Substitutions in a Minibinder Against the N-Acetyltransferase GCN5

The target is a bacterial N-acetyltransferase GCN5, shown here as the sequence that was modelled: MILETNRLLLRPWSETDTADLFSQASHHEVGPAAGWPVHQSVEESREIIKTVLSQPETYALVLKETGQVIGSIGLMLGKQGGLDLPDSEAELGYWLGQGFWGQGLVPEACQAILNYGFNQLDLEKIWCRSFAGNTKSLRVQEKLGFVYQYLLEDVHFPLIDEIRSERVSLLTREEWQSRKEKL
The starting design is a minibinder of 90 residues: KHLIIVEVINEVKGKRKIKLFVESDEPLSEEDKKRIEDLEELAEEFIETLDISVLEKLKEKHPEFPSVAIVYINAFGRGKYYVIYVEIKN

In silico complex, binder last:
């Protein structure tokens, strides 16, 4: 599927994106902020595109002005995420290269993929998680209308060997449609 | 020599499926085949324990060994689809 916003194209990853992926994923702050390790080589990044980023409903964030891949966004359908959801539900995930933070790009991409998830994929609920204290992710969730539900304490992230607490938030199809009608 | 070993571990309908991909610029030596076998055994132990230190045993068995890179199973750090990546480069 290909989705479009004012500044972004959301499209499936391609191995031709390897250099752009490595330039963002080798940054020491990007992966660990989202719970995954820093990429160590271009070859690692290429294999990650072939395996991890090729998963269903996983998109490259392409800046339309430059053609550069600057991050990723996706919907982890049902049991593909970490929340063991039914098939009518998904978990929203995203990351953005450090140099592109603070420009409203993530909320812009989320608007497109949430609309697609509720209207095209017929999802009833979309969940999102953020580490406790991750104010950037929490602000994105608040802007989109996600409502805090509960805290997961002492979650182990084995790939970075960390234990973190996570805030779990929910957006329903009904709430999404209501907010869309008010805009 | 450049050897890449990728092991993909996925749960489908409660059953675990494991796929192995190997890329090499040279024919696999007997030592390379032993490394692959040892990785497969340690990957199964890792999946059962979720203890990344289990994969460090591969380095002990093959001390000329590069760092084992384990990358998350979904693009967003959550889920039950694991990719184990090992790169050997001289």
């Amino acid at each position: 599927m290909i989705l479009e916003t004012n500044r972004l194209l959301l499209r499936p990853w391609s191995e031709t994106d390897t250099a752009d992926l490595f330039s963002q994923a080798s940054h020491h702050e990007v992966g660990p902020a989202a719970g995954w390790p820093v990429h160590q080589s271009v070859e690692e990044s290429r294999e990650i595109i072939k395996t991890v980023l090729s998963q269903p409903e996983t998109y490259a964030l392409v800046l339309k002005e430059t053609g550069q891949v600057i991050g990723s966004i996706g919907l982890m359908l049902g049991k593909q995420g970490g929340l063991d959801l039914p098939d009518s539900e998904a978990e929203l995930g995203y990351w953005l290269g450090q140099g592109f933070w603070g420009q409203g790009l993530v909320p812009e991409a989320c608007q497109a993929i949430l609309n697609y998830g509720f209207n095209q994929l017929d999802l009833e609920k979309i969940w999102c998680r953020s580490f406790a204290g991750n104010t950037k992710s929490l602000r994105v969730q608040e802007k989109l209308g996600f409502v805090y539900q509960y805290l997961l304490e002492d979650v182990h992230f084995p790939l970075i060997d960390e234990i973190r607490s996570e805030r779990v938030s929910l957006l329903t199809r009904e709430e999404w449609q209501s907010r869309k009608e008010k805009l | 020599k450049h050897l890449i070993i990728v092991e993909v571990i996925n749960e489908v309908k409660g059953k675990r499926k494991i796929k192995l991909f190997v890329e090499s610029d040279e024919p696999l030596s007997e030592e390379d085949k032993k490394r692959i076998e040892d990785l497969e055994e340690l990957a199964e132990e890792f999946i059962e324990t979720l203890d990344i230190s289990v994969l460090e045993k591969l380095k002990e068995k093959h001390p000329e060994f590069p760092s084992v890179a384990i990358v998350y199973i979904n693009a967003f750090g959550r889920g039950k689809y694991y990719v184990i990546y090992v790169e050997i480069k001289n």
A structure prediction model produced every structure and binding outcome described here, and none was measured in the laboratory.

The first candidate took the starting design as its baseline and carried three substitutions: arginine 35 to tyrosine and glutamate 56 to lysine, both in helices, and isoleucine 70 to arginine on the third strand. Together they were predicted to boost binding strongly, and the candidate became the new baseline. Neither helix residue touched the target before or after. Ile70 had made only slight contact with the target's Pro37, whereas Arg70 packed against Pro37, Gln40 and Glu44, hydrogen-bonded to the backbone of Val38 and formed a salt bridge with Glu44. Arginine's positive charge probably suits this acidic spot, though the trial did not isolate it.

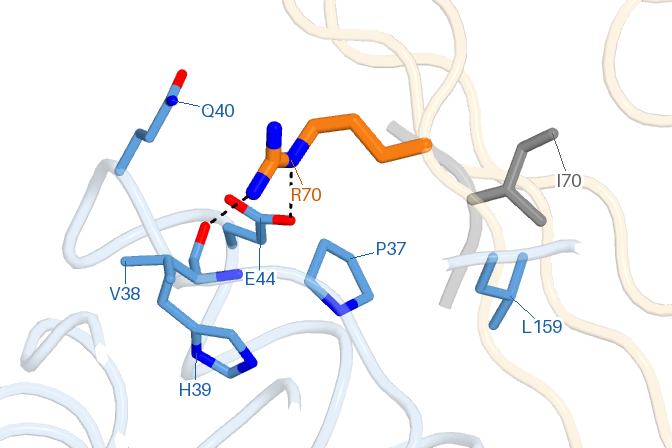
Isoleucine 70 to arginine, old side chain gray and new one orange, with target residues including Pro37, Val38, Gln40 and Glu44 in blue. The close-ups each come from a single predicted structure, whose polar contacts are dashed; some don't hold up in repeat predictions, and the text doesn't count them.

The second candidate combined tyrosine 72 to phenylalanine, on the third strand, with tyrosine 81 to glycine, in a loop. The pair was predicted to diminish binding severely, so the baseline stood. Tyr72 had packed among the target's Trp36, Pro37, His39, Glu44, Ile48 and Val52 and hydrogen-bonded to His39 and Glu44. Tyr81 had packed on Thr51 and Gln55, with hydrogen bonds to Gln55 and the backbone of Thr51. The model could not settle on a placement for the changed complex. Both substitutions removed a hydroxyl group, which may have cost polar contacts.

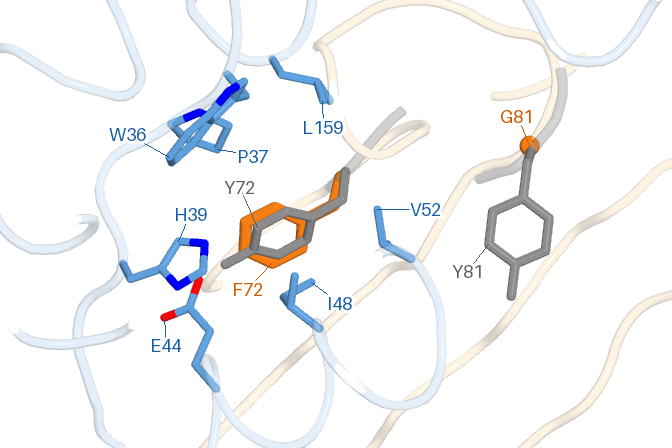
Tyrosine 72 to phenylalanine and tyrosine 81 to glycine, near target residues Trp36, His39, Glu44 and Val52.

The third candidate made four substitutions: phenylalanine 21 to glutamate on the second strand, and serine 67 to threonine, isoleucine 73 to glutamine and tyrosine 81 to arginine in loops. They were predicted to boost binding clearly, and all four were carried into the new baseline. Arg81 kept Tyr81's hydrogen bonds to Gln55 and the backbone of Thr51 but no longer packed on Thr51. Gln73 still packed on Leu159, Thr67 touched nothing, and Glu21 sat near the target's like-charged Glu47. Elsewhere, Ile52 now packed on Leu159, Arg78 packed on Met76, and the backbone of Ala75 hydrogen-bonded to Trp95. The contacts do not show which substitution helped.

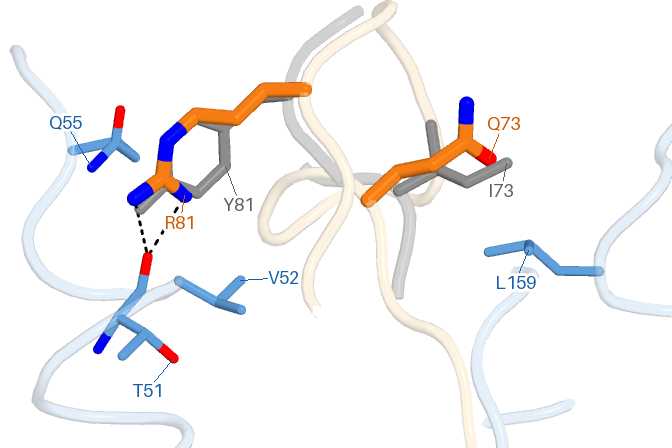
Tyrosine 81 to arginine and isoleucine 73 to glutamine, beside target residues Thr51, Val52, Gln55 and Leu159.

The fourth candidate paired glutamate 7 to leucine, on the first strand, with isoleucine 47 to phenylalanine, in the first helix. This pair too was predicted to boost binding clearly, and it joined the baseline. Neither position touched the target, before or after. At the interface, Tyr72 regained a hydrogen bond to His39 and packing on Val52, and Tyr82 came to pack on Leu159, while Val8 lost Thr51 and Ile52 lost Leu159. Any benefit was probably indirect, and the contacts do not explain how it arose.

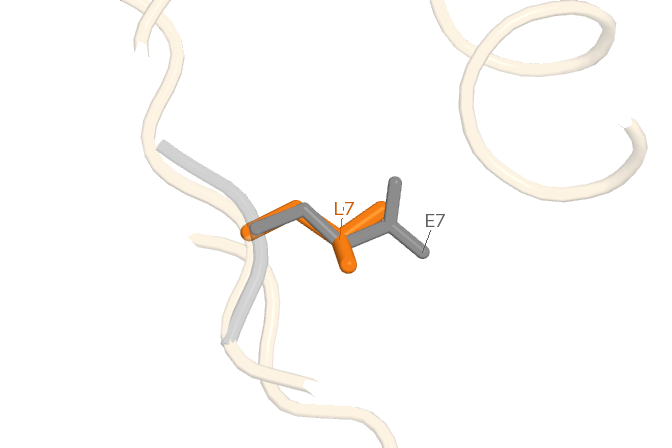
Glutamate 7 to leucine, with no target residue close enough to be drawn.

The fifth candidate changed three neighbors in one loop: alanine 75 to arginine, phenylalanine 76 to aspartate and arginine 78 to lysine. Predicted binding was sharply diminished, and the baseline was kept. Phe76 had filled a pocket lined by Thr58, Ser72, Ile73, Gly74, Met76, Gly93, Tyr94 and Trp95. Arg78 had formed salt bridges with Glu91 and Glu166, and Ala75's backbone had hydrogen-bonded to Trp95. No reliable placement emerged for the variant. A charged aspartate is likely a poor replacement for an aromatic ring in such a pocket, but the three changes were not separated.

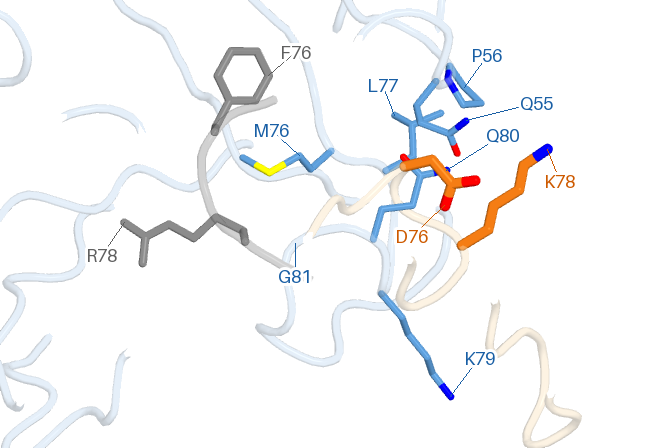
Phenylalanine 76 to aspartate and arginine 78 to lysine, laid onto the earlier design's pose, near target residues Met76, Gln80 and Gly81.

The sixth candidate made four substitutions: leucine 50 to phenylalanine and arginine 81 to aspartate in loops, arginine 70 to aspartate on the third strand, and tyrosine 85 to tryptophan on the fourth. It was predicted to diminish binding severely and was set aside. Leu50 had only grazed His156 and Pro158. Tyr85 had packed on Glu44 and Glu47 and hydrogen-bonded to the backbone of Glu44. The model found no dependable arrangement for the new complex. Aspartate 70 would probably repel Glu44, which Arg70 had held by a salt bridge.

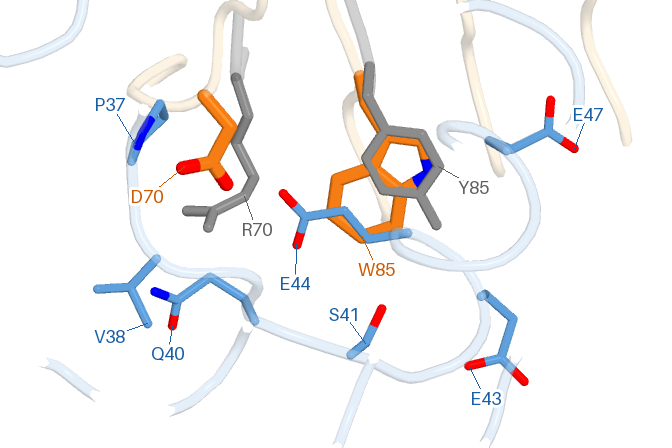
Arginine 70 to aspartate and tyrosine 85 to tryptophan, near target residues Pro37, Glu43, Glu44 and Glu47.

The seventh candidate substituted three strand residues: valine 6 to histidine, arginine 70 to threonine and glutamate 87 to asparagine. Binding was again predicted to diminish severely, leaving the baseline unchanged. His6 gained a hydrogen bond to Glu47 in place of Val6's packing, and Asn87 exchanged a hydrogen bond to Ser41 for one to Glu43. Thr70, however, kept only a faint touch on Glu44, and Glu23 lost its salt bridge with Arg46. The short, uncharged threonine probably could not replace arginine's contacts.

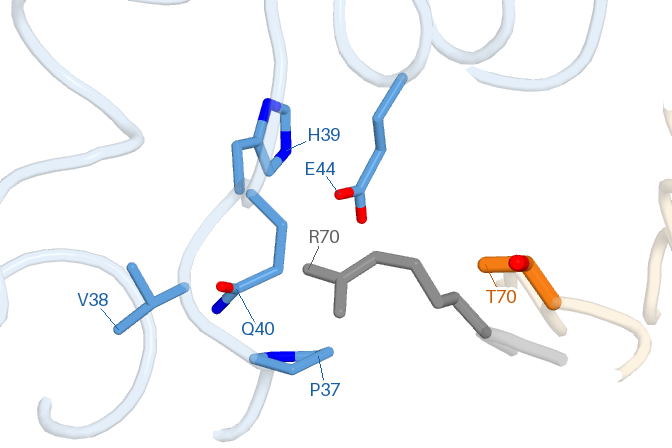
Arginine 70 to threonine, near target residues Pro37, Val38, Gln40 and Glu44.

The eighth candidate replaced arginine 70 with tyrosine and tyrosine 85 with histidine, both on strands. It was predicted to diminish binding sharply, and the baseline held. Tyr70 still packed on Glu44 but lost the salt bridge, the hydrogen bond to Val38's backbone and the packing on Pro37 and Gln40. His85 kept Glu47 but lost its contacts with Glu44. Bulk at position 70 apparently did not make up for the missing positive charge.

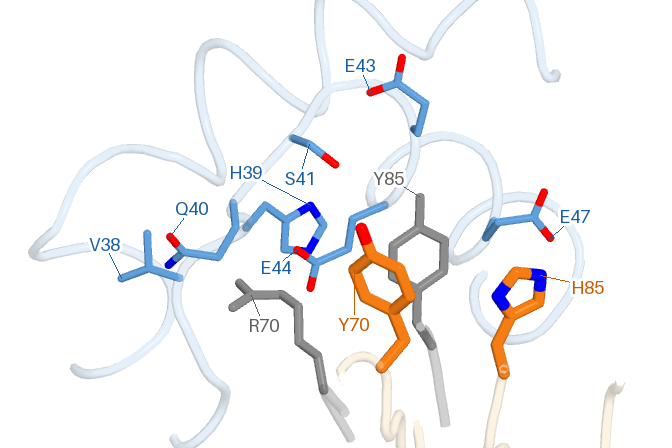
Arginine 70 to tyrosine and tyrosine 85 to histidine, near target residues Val38, Gln40, Glu44 and Glu47.

The ninth candidate carried tyrosine 72 to isoleucine, glutamine 73 to methionine and glutamate 87 to tyrosine. The trio was predicted to diminish binding severely and was not adopted. In the baseline, Tyr72 packed on Trp36, Pro37, His39, Ile48 and Val52 and hydrogen-bonded to His39 and Glu44; Gln73 packed on Leu159; and Glu87 hydrogen-bonded to Ser41 despite the nearby Glu43. The variant's position on the target was left unresolved. Isoleucine lacks both the ring and the hydroxyl of tyrosine, a likely handicap at position 72.

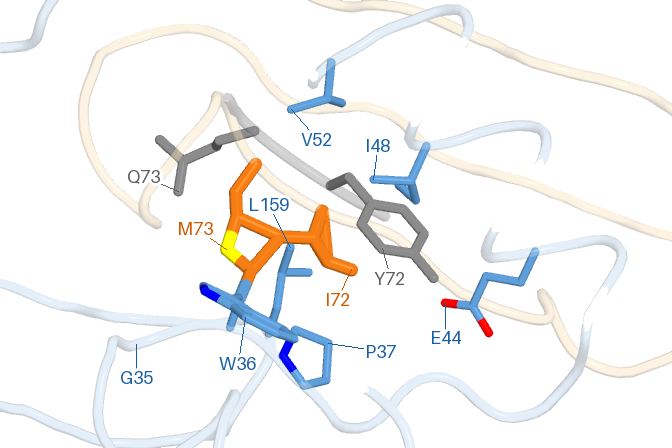
Tyrosine 72 to isoleucine and glutamine 73 to methionine, near target residues Trp36, Pro37, Ile48 and Leu159.

The tenth candidate changed two loop residues, alanine 75 to threonine and arginine 81 to glutamine. The result was a sharp predicted loss of binding, and the baseline remained. Thr75 packed on Thr58 and hydrogen-bonded to the backbone of Val52, but the backbone hydrogen bond from position 75 to Trp95 disappeared. Gln81 kept its hydrogen bond to Gln55 and lost the one to Thr51's backbone. Tyr72 also lost contacts with His39 and Val52. The shorter, uncharged glutamine may reach less of this surface than arginine.

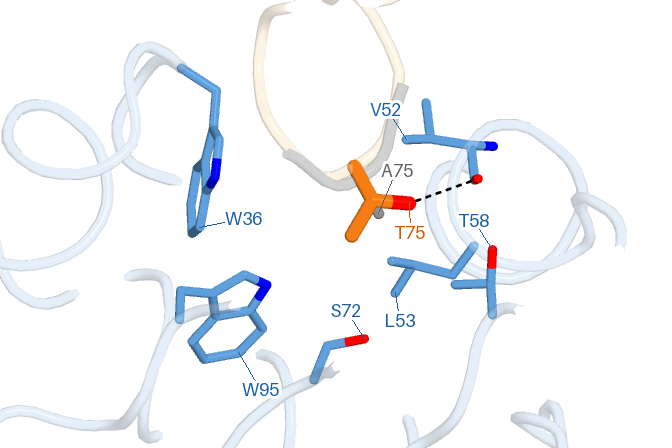
Alanine 75 to threonine, near target residues Val52, Thr58, Ser72 and Trp95.

The eleventh candidate combined glutamate 23 to isoleucine, asparagine 74 to aspartate, arginine 78 to lysine and glutamate 87 to arginine. It was predicted to diminish binding severely, so none was carried forward. Glu23 had formed a salt bridge with Arg46, Asn74's backbone had hydrogen-bonded to Trp36, and Arg78 had bridged Glu91 and Glu166. No trustworthy pose was available to show what replaced them. Uncharged isoleucine cannot form Glu23's salt bridge, which possibly contributed.

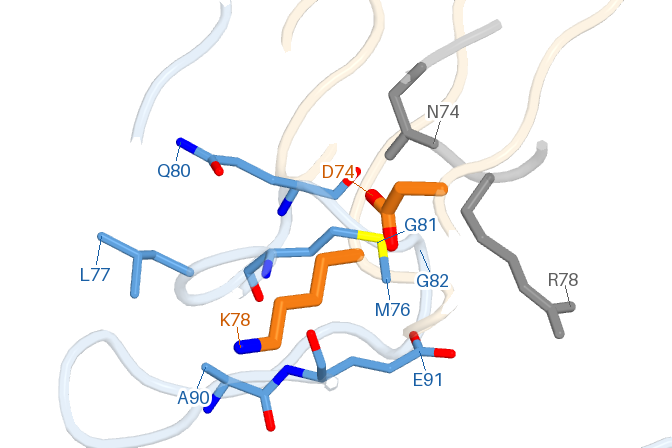
Arginine 78 to lysine and asparagine 74 to aspartate, laid onto the earlier design's pose, near target residues Met76, Gly81 and Glu91.

The twelfth candidate replaced two arginines: arginine 70 with alanine and arginine 78 with lysine. Predicted binding dropped sharply, and the baseline stayed in place. Ala70 only brushed Pro37 and Glu44. Lys78 kept its salt bridge with Glu166 and its packing on Met76 and Arg129, but lost the salt bridge with Glu91 and the packing on Gly81. Alanine's small, uncharged side chain probably left Glu44 without a partner, though lysine 78 may have contributed.

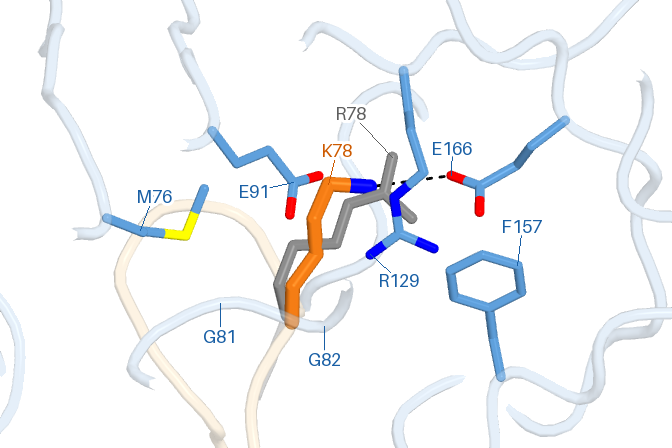
Arginine 78 to lysine, near target residues Met76, Glu91, Arg129 and Glu166.

The thirteenth candidate carried tyrosine 72 to phenylalanine and arginine 81 to lysine. It was predicted to diminish binding severely and was passed over. Phe72 still packed on Pro37, Glu44 and Ile48 but lost Trp36, Val52 and every contact with His39. Lys81 kept the hydrogen bond to Thr51's backbone but not its contacts with Gln55. Without a hydroxyl, phenylalanine could not supply tyrosine's side-chain hydrogen bonds, a plausible part of the loss.

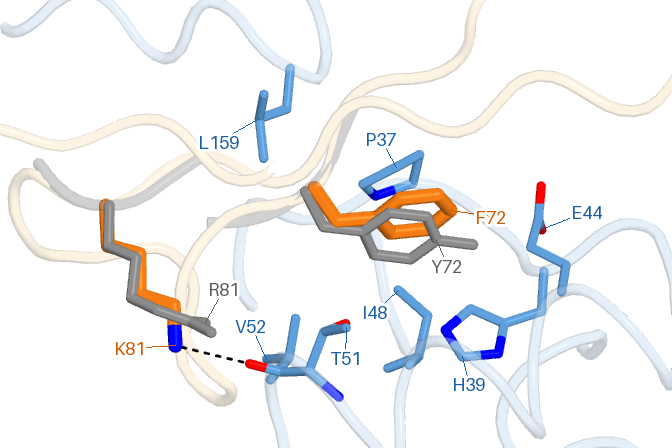
Tyrosine 72 to phenylalanine and arginine 81 to lysine, near target residues His39, Glu44, Ile48 and Thr51.

The fourteenth candidate made three substitutions: histidine 2 to asparagine, arginine 78 to glutamine and tyrosine 85 to methionine. Binding was predicted to diminish sharply, and the baseline was retained. Asn2 lost His2's packing on Glu43. Met85 kept the packing on Glu44 and Glu47 but lost the hydrogen bond to Glu44's backbone. Gln78 hydrogen-bonded to Glu91 and Arg129, yet neutral glutamine could not form Arg78's salt bridges with Glu91 and Glu166, a likely weakness.

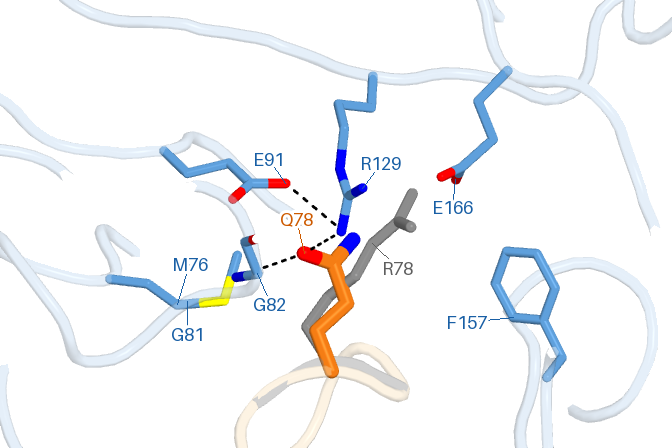
Arginine 78 to glutamine, near target residues Met76, Glu91, Arg129 and Glu166.

The fifteenth candidate combined tyrosine 72 to leucine, glutamine 73 to tryptophan, arginine 81 to tyrosine and valine 83 to serine. It was predicted to diminish binding severely and was not kept. Tyr81 restored the starting residue, while Ser83 replaced a valine that had packed on Thr51 and Val52. The modelled complex was too uncertain for its contacts to be read. Leucine's lack of a hydroxyl and a ring may again have hurt at position 72.

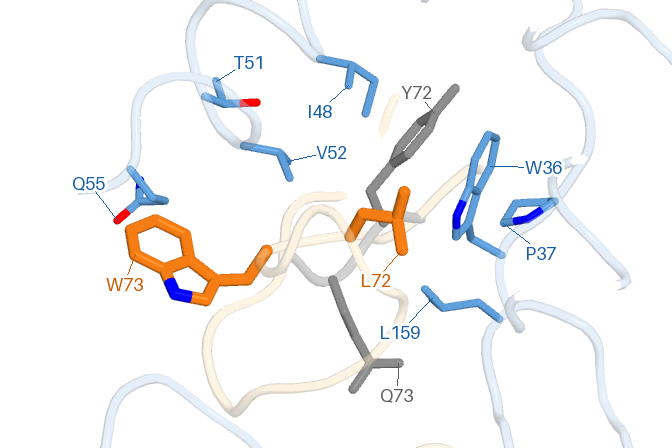
Tyrosine 72 to leucine and glutamine 73 to tryptophan, near target residues Trp36, Ile48, Val52 and Leu159.

The sixteenth candidate carried arginine 70 to lysine, asparagine 74 to serine, alanine 75 to glycine and tyrosine 82 to alanine. Together they were predicted to diminish binding severely, and the baseline survived. Lys70 preserved Arg70's contacts, including the salt bridge with Glu44, and added a hydrogen bond to Gln40. By contrast, the backbone hydrogen bonds from positions 74 and 75 to Trp36 and Trp95 vanished, and Ala82 lost Leu159. Tyr72 also lost contacts with Trp36, His39 and Val52. The damage therefore probably lay largely outside position 70.

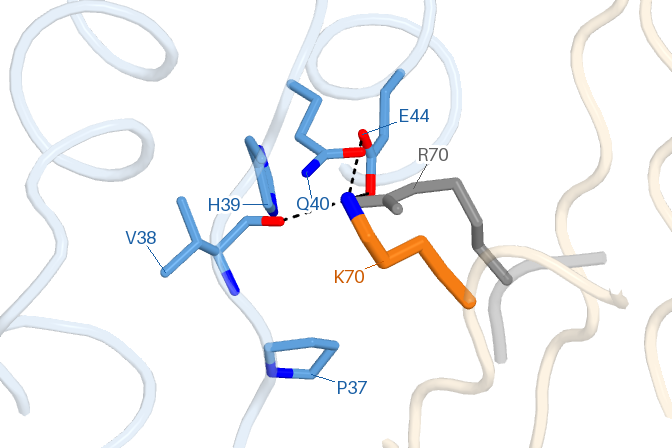
Arginine 70 to lysine, near target residues Pro37, Val38, Gln40 and Glu44.

The seventeenth candidate replaced arginine 70 and glutamate 87 with phenylalanine, both on strands. It was predicted to diminish binding sharply and was rejected. Phe70 packed on Gln40 and Glu44 but lost the salt bridge, Pro37 and the hydrogen bond to Val38's backbone. Phe87 packed on Glu43, Glu44 and Glu47 but lost the hydrogen bond to Ser41. His2, Ile4 and Val6 also lost their contacts. Added aromatic packing seemingly could not offset the lost polar and charged contacts.

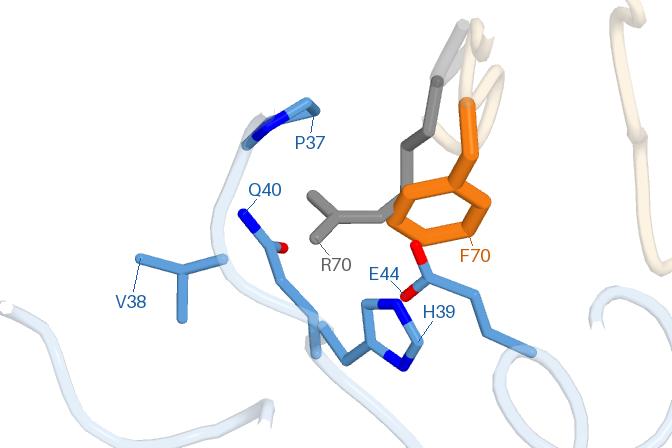
Arginine 70 to phenylalanine, near target residues Pro37, Val38, Gln40 and Glu44.

The best design overall was the baseline established by the fourth candidate, which joined the substitutions of the first, third and fourth and was predicted to bind far more strongly than the start: KHLIIVLVINEVKGKRKIKLEVESDEPLSEEDKKYIEDLEELAEEFFETLDISVLKKLKEKHPEFPTVARVYQNAFGRGKRYVIYVEIKN

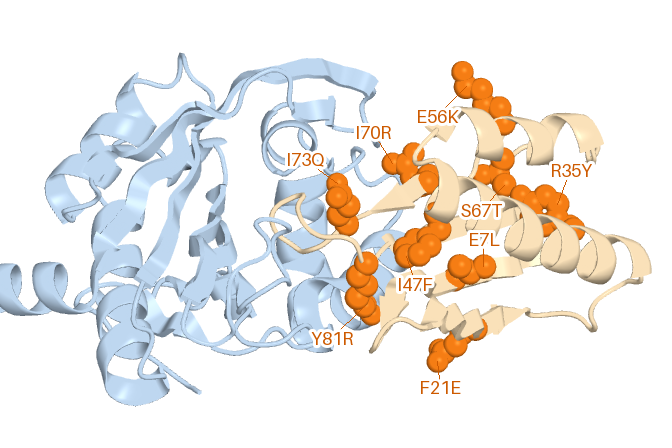
The whole final complex, target pale blue and binder pale orange, with side chains that differ from the start shown as orange spheres.

What the predictions favor for this target is a binder that matches an acidic, partly aromatic surface. Position 70 appears to want a long, positively charged side chain for Glu44; aspartate, threonine, tyrosine, alanine and phenylalanine all appeared in weakened candidates, while lysine kept the contacts but was never tested alone. Position 72 favors tyrosine, which offers both a ring and a hydroxyl; phenylalanine, isoleucine and leucine all accompanied losses. Position 76 favors a large aromatic side chain in its pocket, though only aspartate was tried there, alongside other changes.

At position 78, arginine is favored for reaching both Glu91 and Glu166, since lysine and glutamine each came with losses. Position 81 favors arginine, with polar contacts to Thr51 and Gln55, and position 85 favors tyrosine, with packing and a hydrogen bond at Glu44. The loop at 74 and 75 contributes through its backbone, so it is best left alone. The predictions advise against negative charge facing Glu44, polar or charged groups in the Phe76 pocket, and several simultaneous changes to contacting residues. Because every candidate combined substitutions, these remain preferences rather than proven single-residue effects, and the gains from positions away from the interface remain unexplained.